Student: The target is the bacterial enamine deaminase RidA: MIGTRIFTGSPYEDRAGYARAVVADGWVFVSGTTGFDARDFSFPEDVETQCENCFRNIAWALGQAGAGLEHLVRVVIYVTSQAEFERIVPIIRRHCDAARPANTTIFAQLVQPHMRVEIEATARLPVAAASA

The starting minibinder has 87 residues: GRPKRKLDLDSVSLDNLRPSERAKARLGMLADYAKQFLEEGSESALWYLIISMYPVDHRNVLIALKYMIREHGISLEEVERLYDAMF

Predicted structure:
Amino acid sequence: MIGTRIFTGSPYEDRAGYARAVVADGWVFVSGTTGFDARDFSFPEDVETQCENCFRNIAWALGQAGAGLEHLVRVVIYVTSQAEFERIVPIIRRHCDAARPANTTIFAQLVQPHMRVEIEATARLPVAAASA
Amino acid sequence: GRPKRKLDLDSVSLDNLRPSERAKARLGMLADYAKQFLEEGSESALWYLIISMYPVDHRNVLIALKYMIREHGISLEEVERLYDAMF
């Protein structure tokens, strides 16, 4: 097995055979991340708050690996419509401005109808932080 | 190999739980799907629960299950069956 796995311990990780993130050779690969608010057991209805939560949840996963949003090198953004994309552009800019990651954004249906945005992220650790 | 996590409801407490109205509605909806699985054997309700727990860490899964016992009339024995089916 290459690298270290970060888990939250959710039943979906176990049943679908995936990890919250994988740390390998100085890279951090964060699984697709939705706008769920883990602090409140909720999905906000608005795409803006969901997008803020995506970045909060990604930052948590990166933090487990010794990284932050400033270490992002690539994001893939799945959003359900153009109108919703226009609403989250300023939020994406704010969270990505320090790292300026490579970006793919597409319109896609997500796995449940209340999910309006999902983001997968890749980061690169500094050499000193890459030891694990 | 990742070790299987244990159902330890005594490791969590509801004493400081202050869910928002949105969180209560979601927890109630999850409890309804739990009942559909427990009473009727609905596999789709079980999968809805598993998918809805996607971003929830294990400690918060235990809190949600304990909340179902306190607020939604699901017995400890039923939660044990639900947990085994979910994991």
């Amino acid at each position: 097995m290459i690298g270290t796995r970060i888990f939250t311990g959710s039943p979906y990780e176990d049943r679908a055979g995936y990890a919250r993130a994988v740390v390998a050779d100085g890279w951090v690969f964060v699984s697709g991340t939705t706008g769920f608010d883990a602090r409140d057991f909720s999905f906000p209805e608005d795409v803006e708050t969901q997008c803020e939560n995506c970045f909060r949840n990604i930052a948590w996963a990166l933090g487990q690996a010794g990284a932050g949003l400033e270490h992002l090198v690539r994001v893939v953004i799945y959003v359900t419509s153009q109108a919703e994309f226009e609403r989250i552009v300023p939020i994406i800019r704010r969270h990505c401005d320090a790292a300026r990651p490579a970006n793919t954004t597409i319109f896609a249906q997500l796995v449940q109808p209340h999910m309006r945005v999902e983001i997968e992220a890749t980061a690169r650790l500094p050499v000193a932080a890459a030891s694990a | 190999g990742r070790p299987k996590r244990k159902l330890d409801l005594d490791s969590v407490s509801l004493d400081n739980l202050r869910p928002s109205e949105r969180a209560k509605a979601r927890l109630g909806m999850l409890a309804d799907y739990a009942k559909q699985f427990l009473e009727e054997g609905s596999e789709s309700a079980l999968w809805y629960l598993i998918i809805s727990m996607y971003p929830v860490d294990h400690r918060n899964v235990l809190i949600a299950l304990k909340y179902m016992i306190r607020e939604h009339g699901i017995s400890l024995e039923e939660v044990e069956r639900l947990y085994d089916a979910m994991f």

What does the site look like?

Tutor: The target offers a short helix from Pro11 to Arg15, a loop just before it, and aromatic side chains at Phe36, Phe41 and Phe43. All structures and binding effects here are predictions, not experimental findings.

Student: What do the binder mutations I50F and A85I do?

Tutor: They are expected to reduce affinity, so the start remains our baseline. Binder Ile50 rests against target Pro11, Tyr12 and Arg15, and Ala85's backbone hydrogen-bonds to that arginine. Larger side chains may crowd this spot, but no reliable pose emerges.

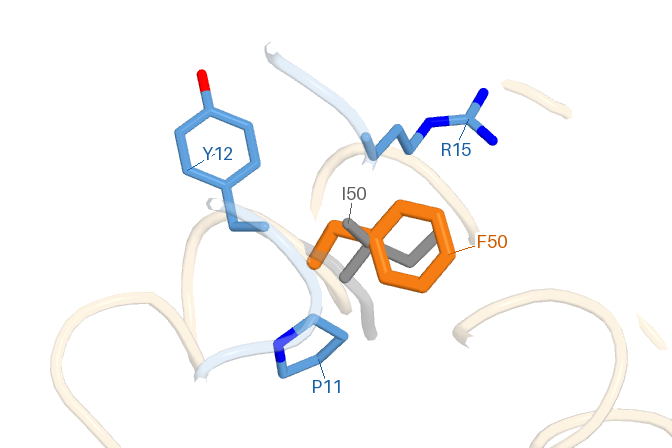
I50F near target Pro11, Tyr12 and Arg15, with the old side chain gray, the new one orange and target residues blue. Only one of the repeated predictions is pictured each time, with dashes for its possible hydrogen bonds; the text follows the consensus of the predictions, so the two can differ.

Student: What about R26F?

Tutor: This is expected to enhance affinity and becomes the baseline. In the binder's first helix, Arg26 only grazes the target, whereas phenylalanine nestles against target Phe36, Phe41 and Phe43. A nonpolar ring probably suits that cluster better than a charge does.

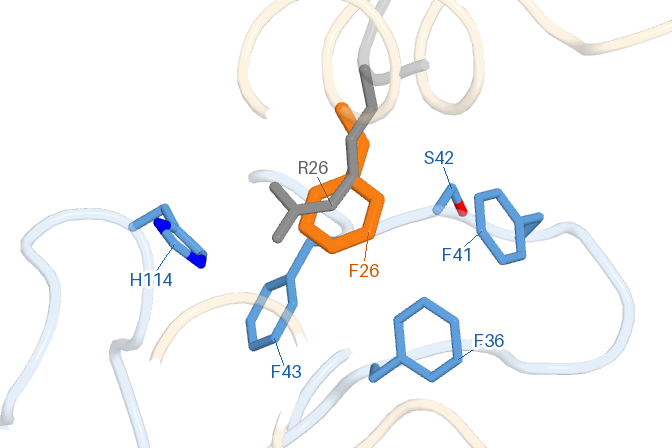
R26F beside target Phe36, Phe41 and Phe43.

Student: And L27K, W47A and D57I?

Tutor: Expect sharply reduced affinity. The original residues touch target Phe41, Arg15 and Thr8, respectively. Adding charge beside a ring and removing tryptophan's broad face could both hurt, though the new placement is uncertain.

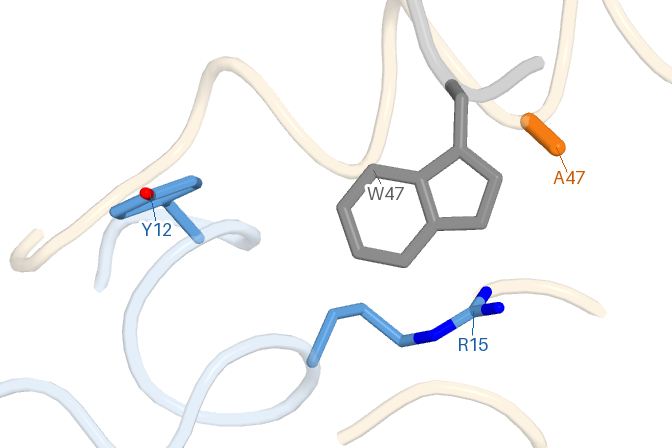
W47A overlaid on the baseline pose, near target Tyr12 and Arg15.

Student: How about L27D with Y54R?

Tutor: The pair is expected to reduce affinity greatly. Binder Leu27 covers target Phe41, while Tyr54 lies against target Tyr12 and Tyr18. Charges may suit these aromatic surroundings poorly, but there is no dependable structure to check.

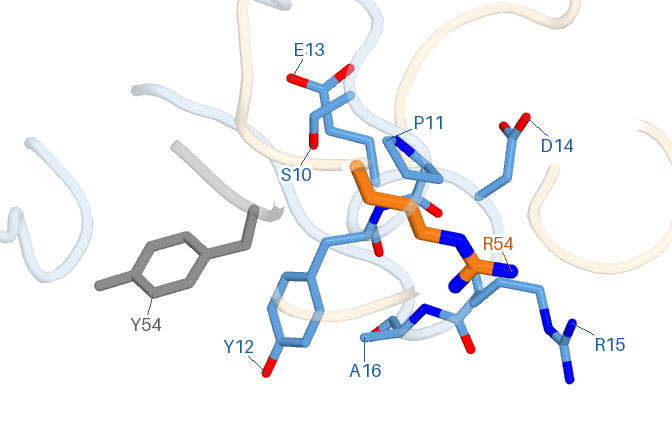
Y54R overlaid on the baseline pose, near target Ser10 through Ala16.

Student: What happens with R22M, S52T and F87V?

Tutor: Much lower affinity is expected, and the pose is unresolved. In the baseline, Arg22 meets target Pro44, Ser52 makes little contact, and Phe87 covers target Ser10 and Pro11. Valine may be too short to replace that terminal ring.

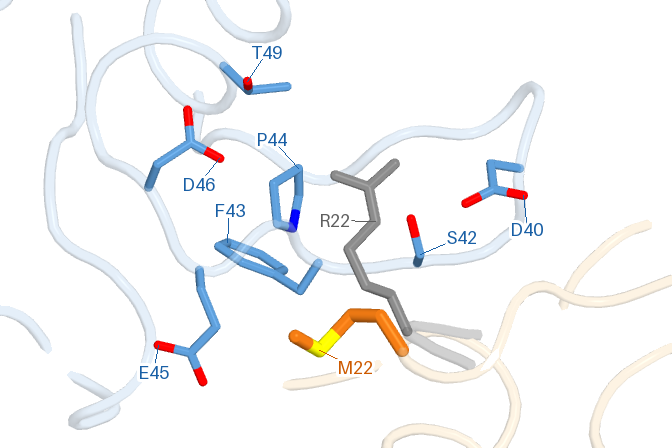
R22M overlaid on the baseline pose, near target Ser42 and Pro44.

Student: And H58T with M86W?

Tutor: They are expected to reduce affinity substantially. Binder His58 pairs backbone to backbone with target Thr8, while threonine bonds to target Gly9 instead. Trp86 keeps methionine's contact with target Pro11, but binder Arg2 and Arg5 lose packing, suggesting a disturbed fit along the target loop.

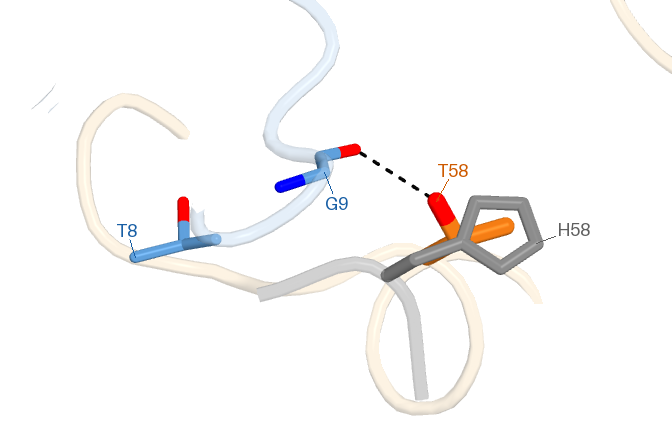
H58T beside target Thr8 and Gly9.

Student: What of R22N and P55D?

Tutor: Together they are expected to enhance affinity, and both join the baseline. In the binder's central loop, Pro55 touches target Phe36, whereas aspartate forms a salt bridge with target Arg20 and hydrogen bonds with target Thr34. That likely explains the gain, since Asn22 simply keeps the contact with target Pro44, but neither mutation appears alone.

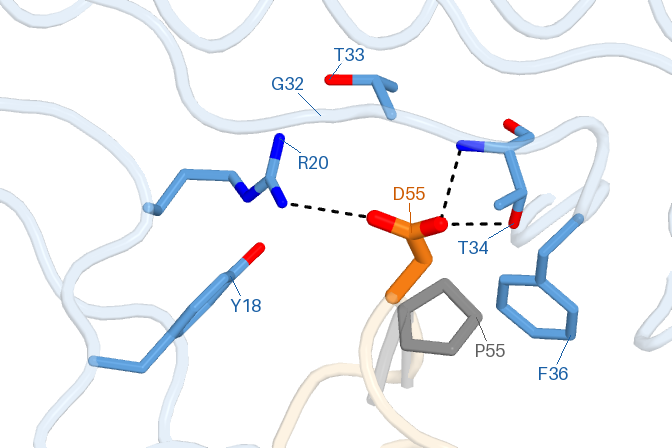
P55D near target Arg20, Thr34 and Phe36.

Student: How do M29K and F87L fare?

Tutor: Reduced affinity is expected. Lysine gives up methionine's packing against target His114, and leucine reaches target Pro11 but no longer Ser10. Either loss could contribute.

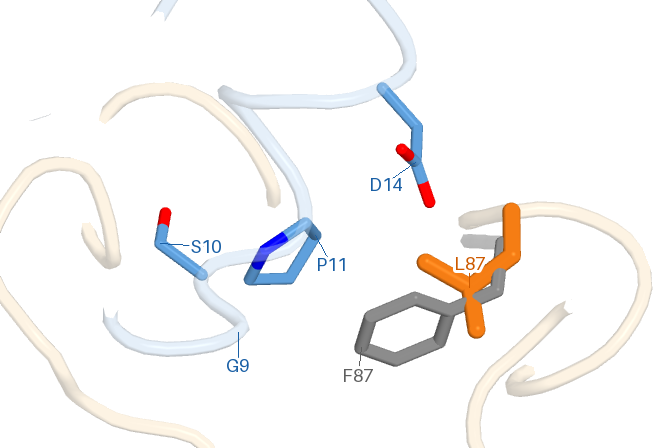
F87L beside target Ser10 and Pro11.

Student: And Y48H with N60M?

Tutor: Expected affinity is about the same, so the baseline stays. Binder His48 gains a hydrogen bond to target Gln112, while Met60 trades target Phe36 for Ala38 and keeps Phe41. Packing lost elsewhere may offset any gain.

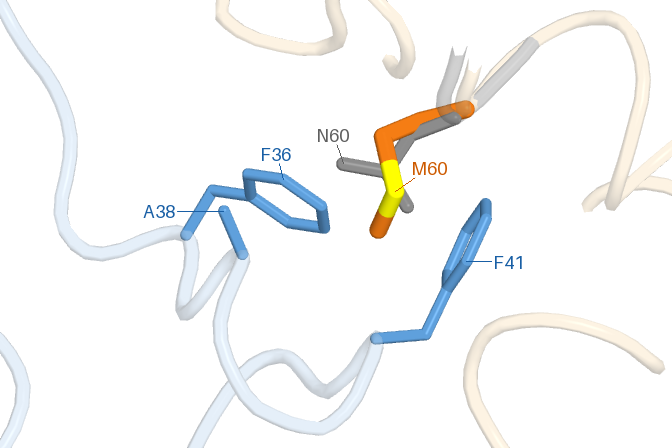
N60M near target Phe36, Ala38 and Phe41.

Student: What about Y48L, V56Y and F87Q?

Tutor: This design is expected to reduce affinity. Binder position 48 stays peripheral, and Tyr56 adds a hydrogen bond to target Phe41's backbone. However, Gln87 leaves target Ser10 and Pro11, which may outweigh the new bond.

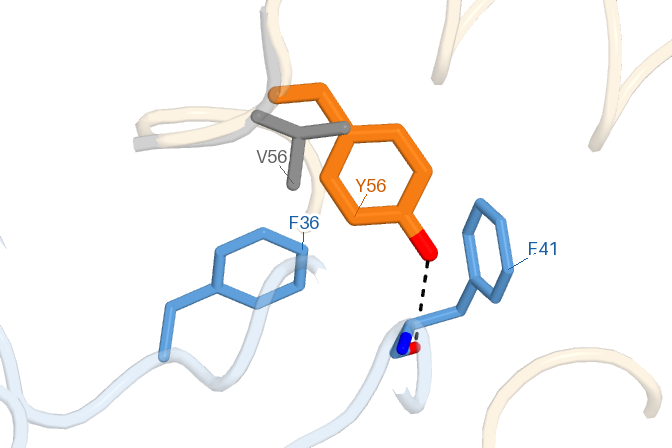
V56Y beside target Phe36 and Phe41.

Student: And I50K, D57G and F87V?

Tutor: A large reduction in affinity is expected, with no trustworthy pose. Binder Ile50 and Phe87 both cover target Pro11, so a charge and a shorter side chain could weaken that packing. Glycine may also loosen the loop where Asp57 meets target Thr8.

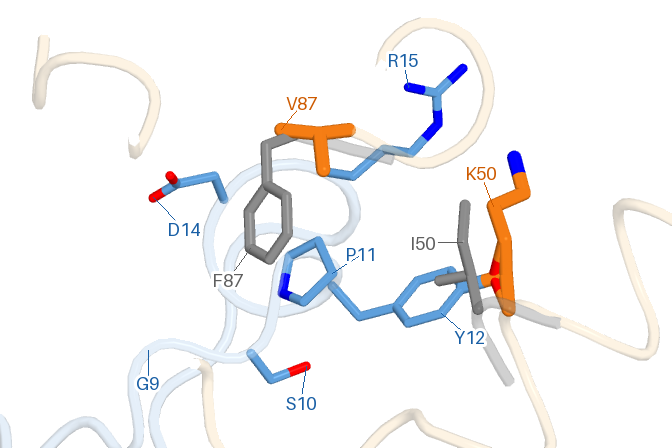
I50K and F87V around target Ser10, Pro11, Tyr12 and Arg15.

Student: What does F26Y do alone?

Tutor: It is expected to leave affinity essentially unchanged, and Phe26 stays. Both rings contact target Phe36, Phe41, Phe43 and His114, so the hydroxyl seems to add little.

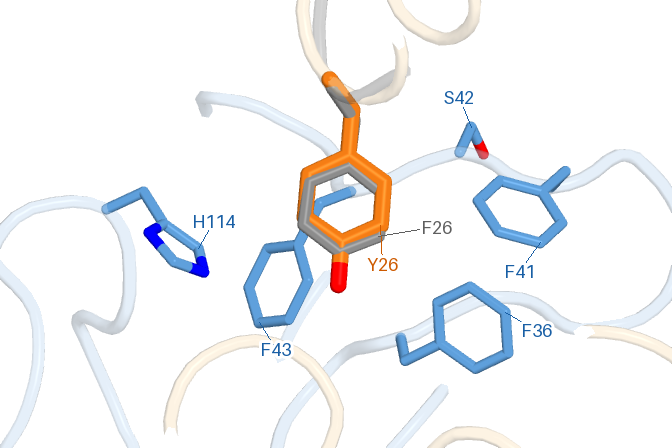
F26Y among target Phe36, Phe41, Phe43 and His114.

Student: And M53L with F87Y?

Tutor: Little change in affinity is expected, and neither is kept. Leucine preserves methionine's contacts with target Ser10 and Pro11. Tyrosine covers the same pair and adds a hydrogen bond to target Gly9, so both look like conservative replacements.

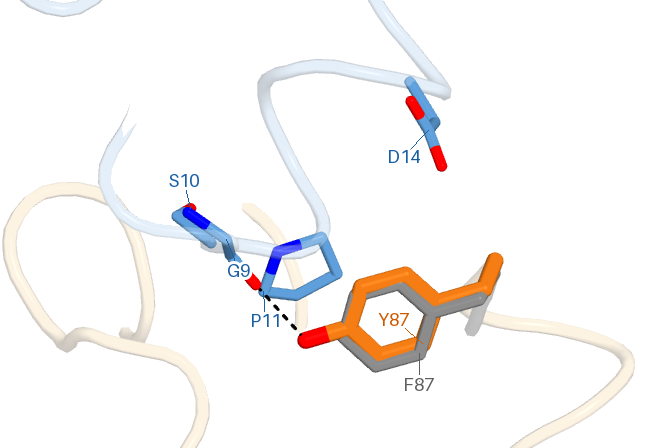
F87Y near target Gly9, Ser10 and Pro11.

Student: How about Y54K and F87L?

Tutor: Affinity is expected to hold roughly steady, leaving the baseline in place. Lysine replaces tyrosine's hydrogen bond to target Glu118 with a salt bridge, but sits near the like charge of target Arg20. Binder Leu87 loses its packing, so these effects may cancel.

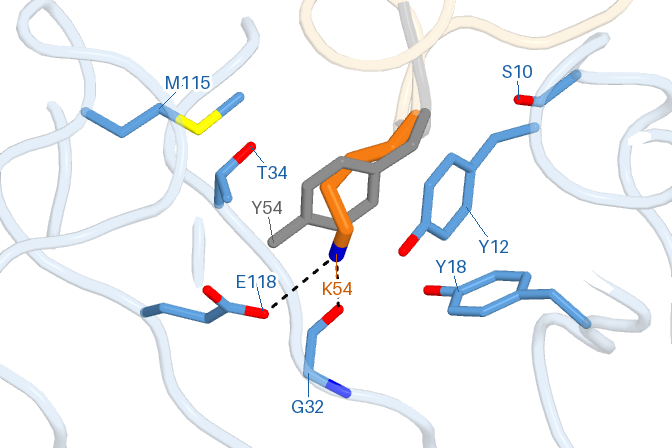
Y54K near target Tyr12, Gly32 and Glu118.

Student: What about W47E with Y54M?

Tutor: These are expected to enhance affinity and form the new baseline. In the binder's second helix, glutamate turns packing against target Arg15 into a salt bridge. Met54 loses the bond to target Glu118 but fits against target Tyr12, Thr34 and Met115. Charge pairing, flexible packing or both could be responsible.

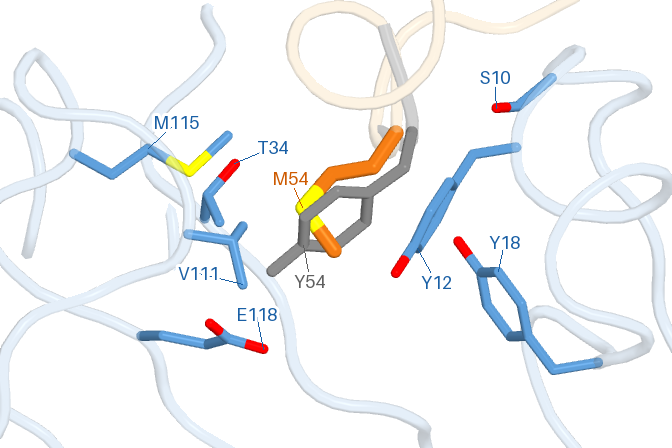
Y54M near target Tyr12, Thr34 and Met115.

Student: And R5Y, S52H and M86D?

Tutor: The combination is expected to reduce affinity. Binder His52 bonds to target Gln112, but Tyr5 loses arginine's salt bridge to target Glu13. Asp86 pairs with target Arg15 while approaching target Asp14. That repulsion, or packing lost by the binder's first helix, may tip the balance.

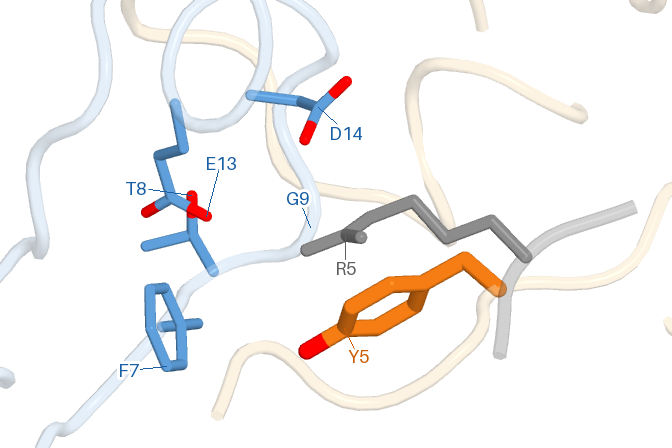
R5Y near target Gly9 and Glu13.

Student: What happens with N22R, A23K and F87V?

Tutor: Affinity is expected to fall steeply. Binder Arg22 gains a salt bridge to target Asp37, and Lys23 shifts from target Ser42 to Asp40 and Phe41. Val87 loses steady contact, though these changes do not clearly explain so large a drop.

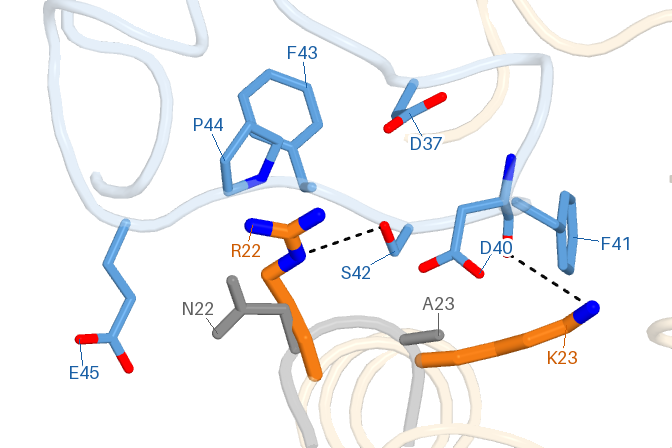
N22R and A23K near target Asp37, Asp40, Phe41 and Ser42.

Student: And S20N, Y48S and I51L?

Tutor: Enhanced affinity is expected, and all three enter the baseline. Binder Asn20 hydrogen-bonds to target Asp40, which serine only skims in the preceding baseline. Ser48 stays peripheral, and Leu51 retains contact with target Tyr12, Val111 and Gln112. Asparagine's longer reach is a plausible contributor.

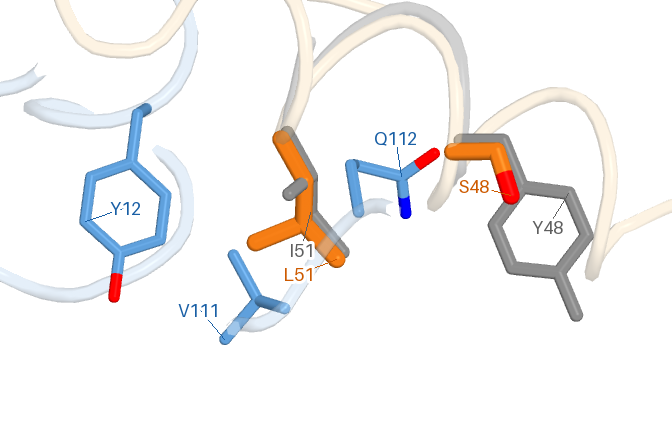
I51L and Y48S near target Tyr12, Val111 and Gln112.

Student: What about N20Y, F26Y and H58N?

Tutor: They are expected to reduce affinity markedly. Binder Tyr20 loses the bond to target Asp40, while Asn58 keeps its backbone pairing with target Thr8. F26Y alone is neutral in an earlier design, so suspicion falls on the other two.

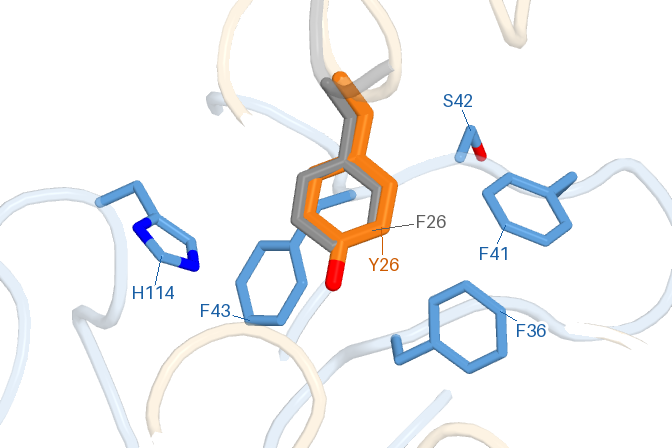
F26Y beside target Phe36, Phe41, Ser42 and Phe43.

Student: Which design comes out best overall?

Tutor: The one carrying S20N, R22N, R26F, W47E, Y48S, I51L, Y54M and P55D, with far higher predicted affinity than the start: GRPKRKLDLDSVSLDNLRPNENAKAFLGMLADYAKQFLEEGSESALESLILSMMDVDHRNVLIALKYMIREHGISLEEVERLYDAMF

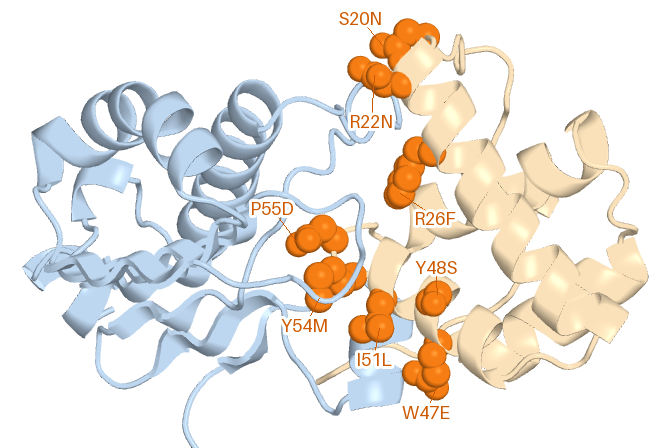
The final complex, with the target pale blue, the binder pale orange and side chains that differ from the start as orange spheres.

Student: So what does this target want from a binder?

Tutor: The predictions most clearly favor an aromatic ring at binder position 26, against the target's phenylalanine cluster. From combined mutations, they also favor acidic residues at 47 and 55, facing target Arg15 and Arg20, and a hydrogen-bond donor at 20 for target Asp40.

The favored designs keep nonpolar side chains at binder positions 27, 50 and 51, a ring at 87 over target Pro11, and His58's backbone pairing with target Thr8. Methionine suits position 54, though lysine seems tolerated. Avoid charges at 27 or 50 and valine at 87, which appear only in designs predicted to be much weaker, although always alongside other mutations.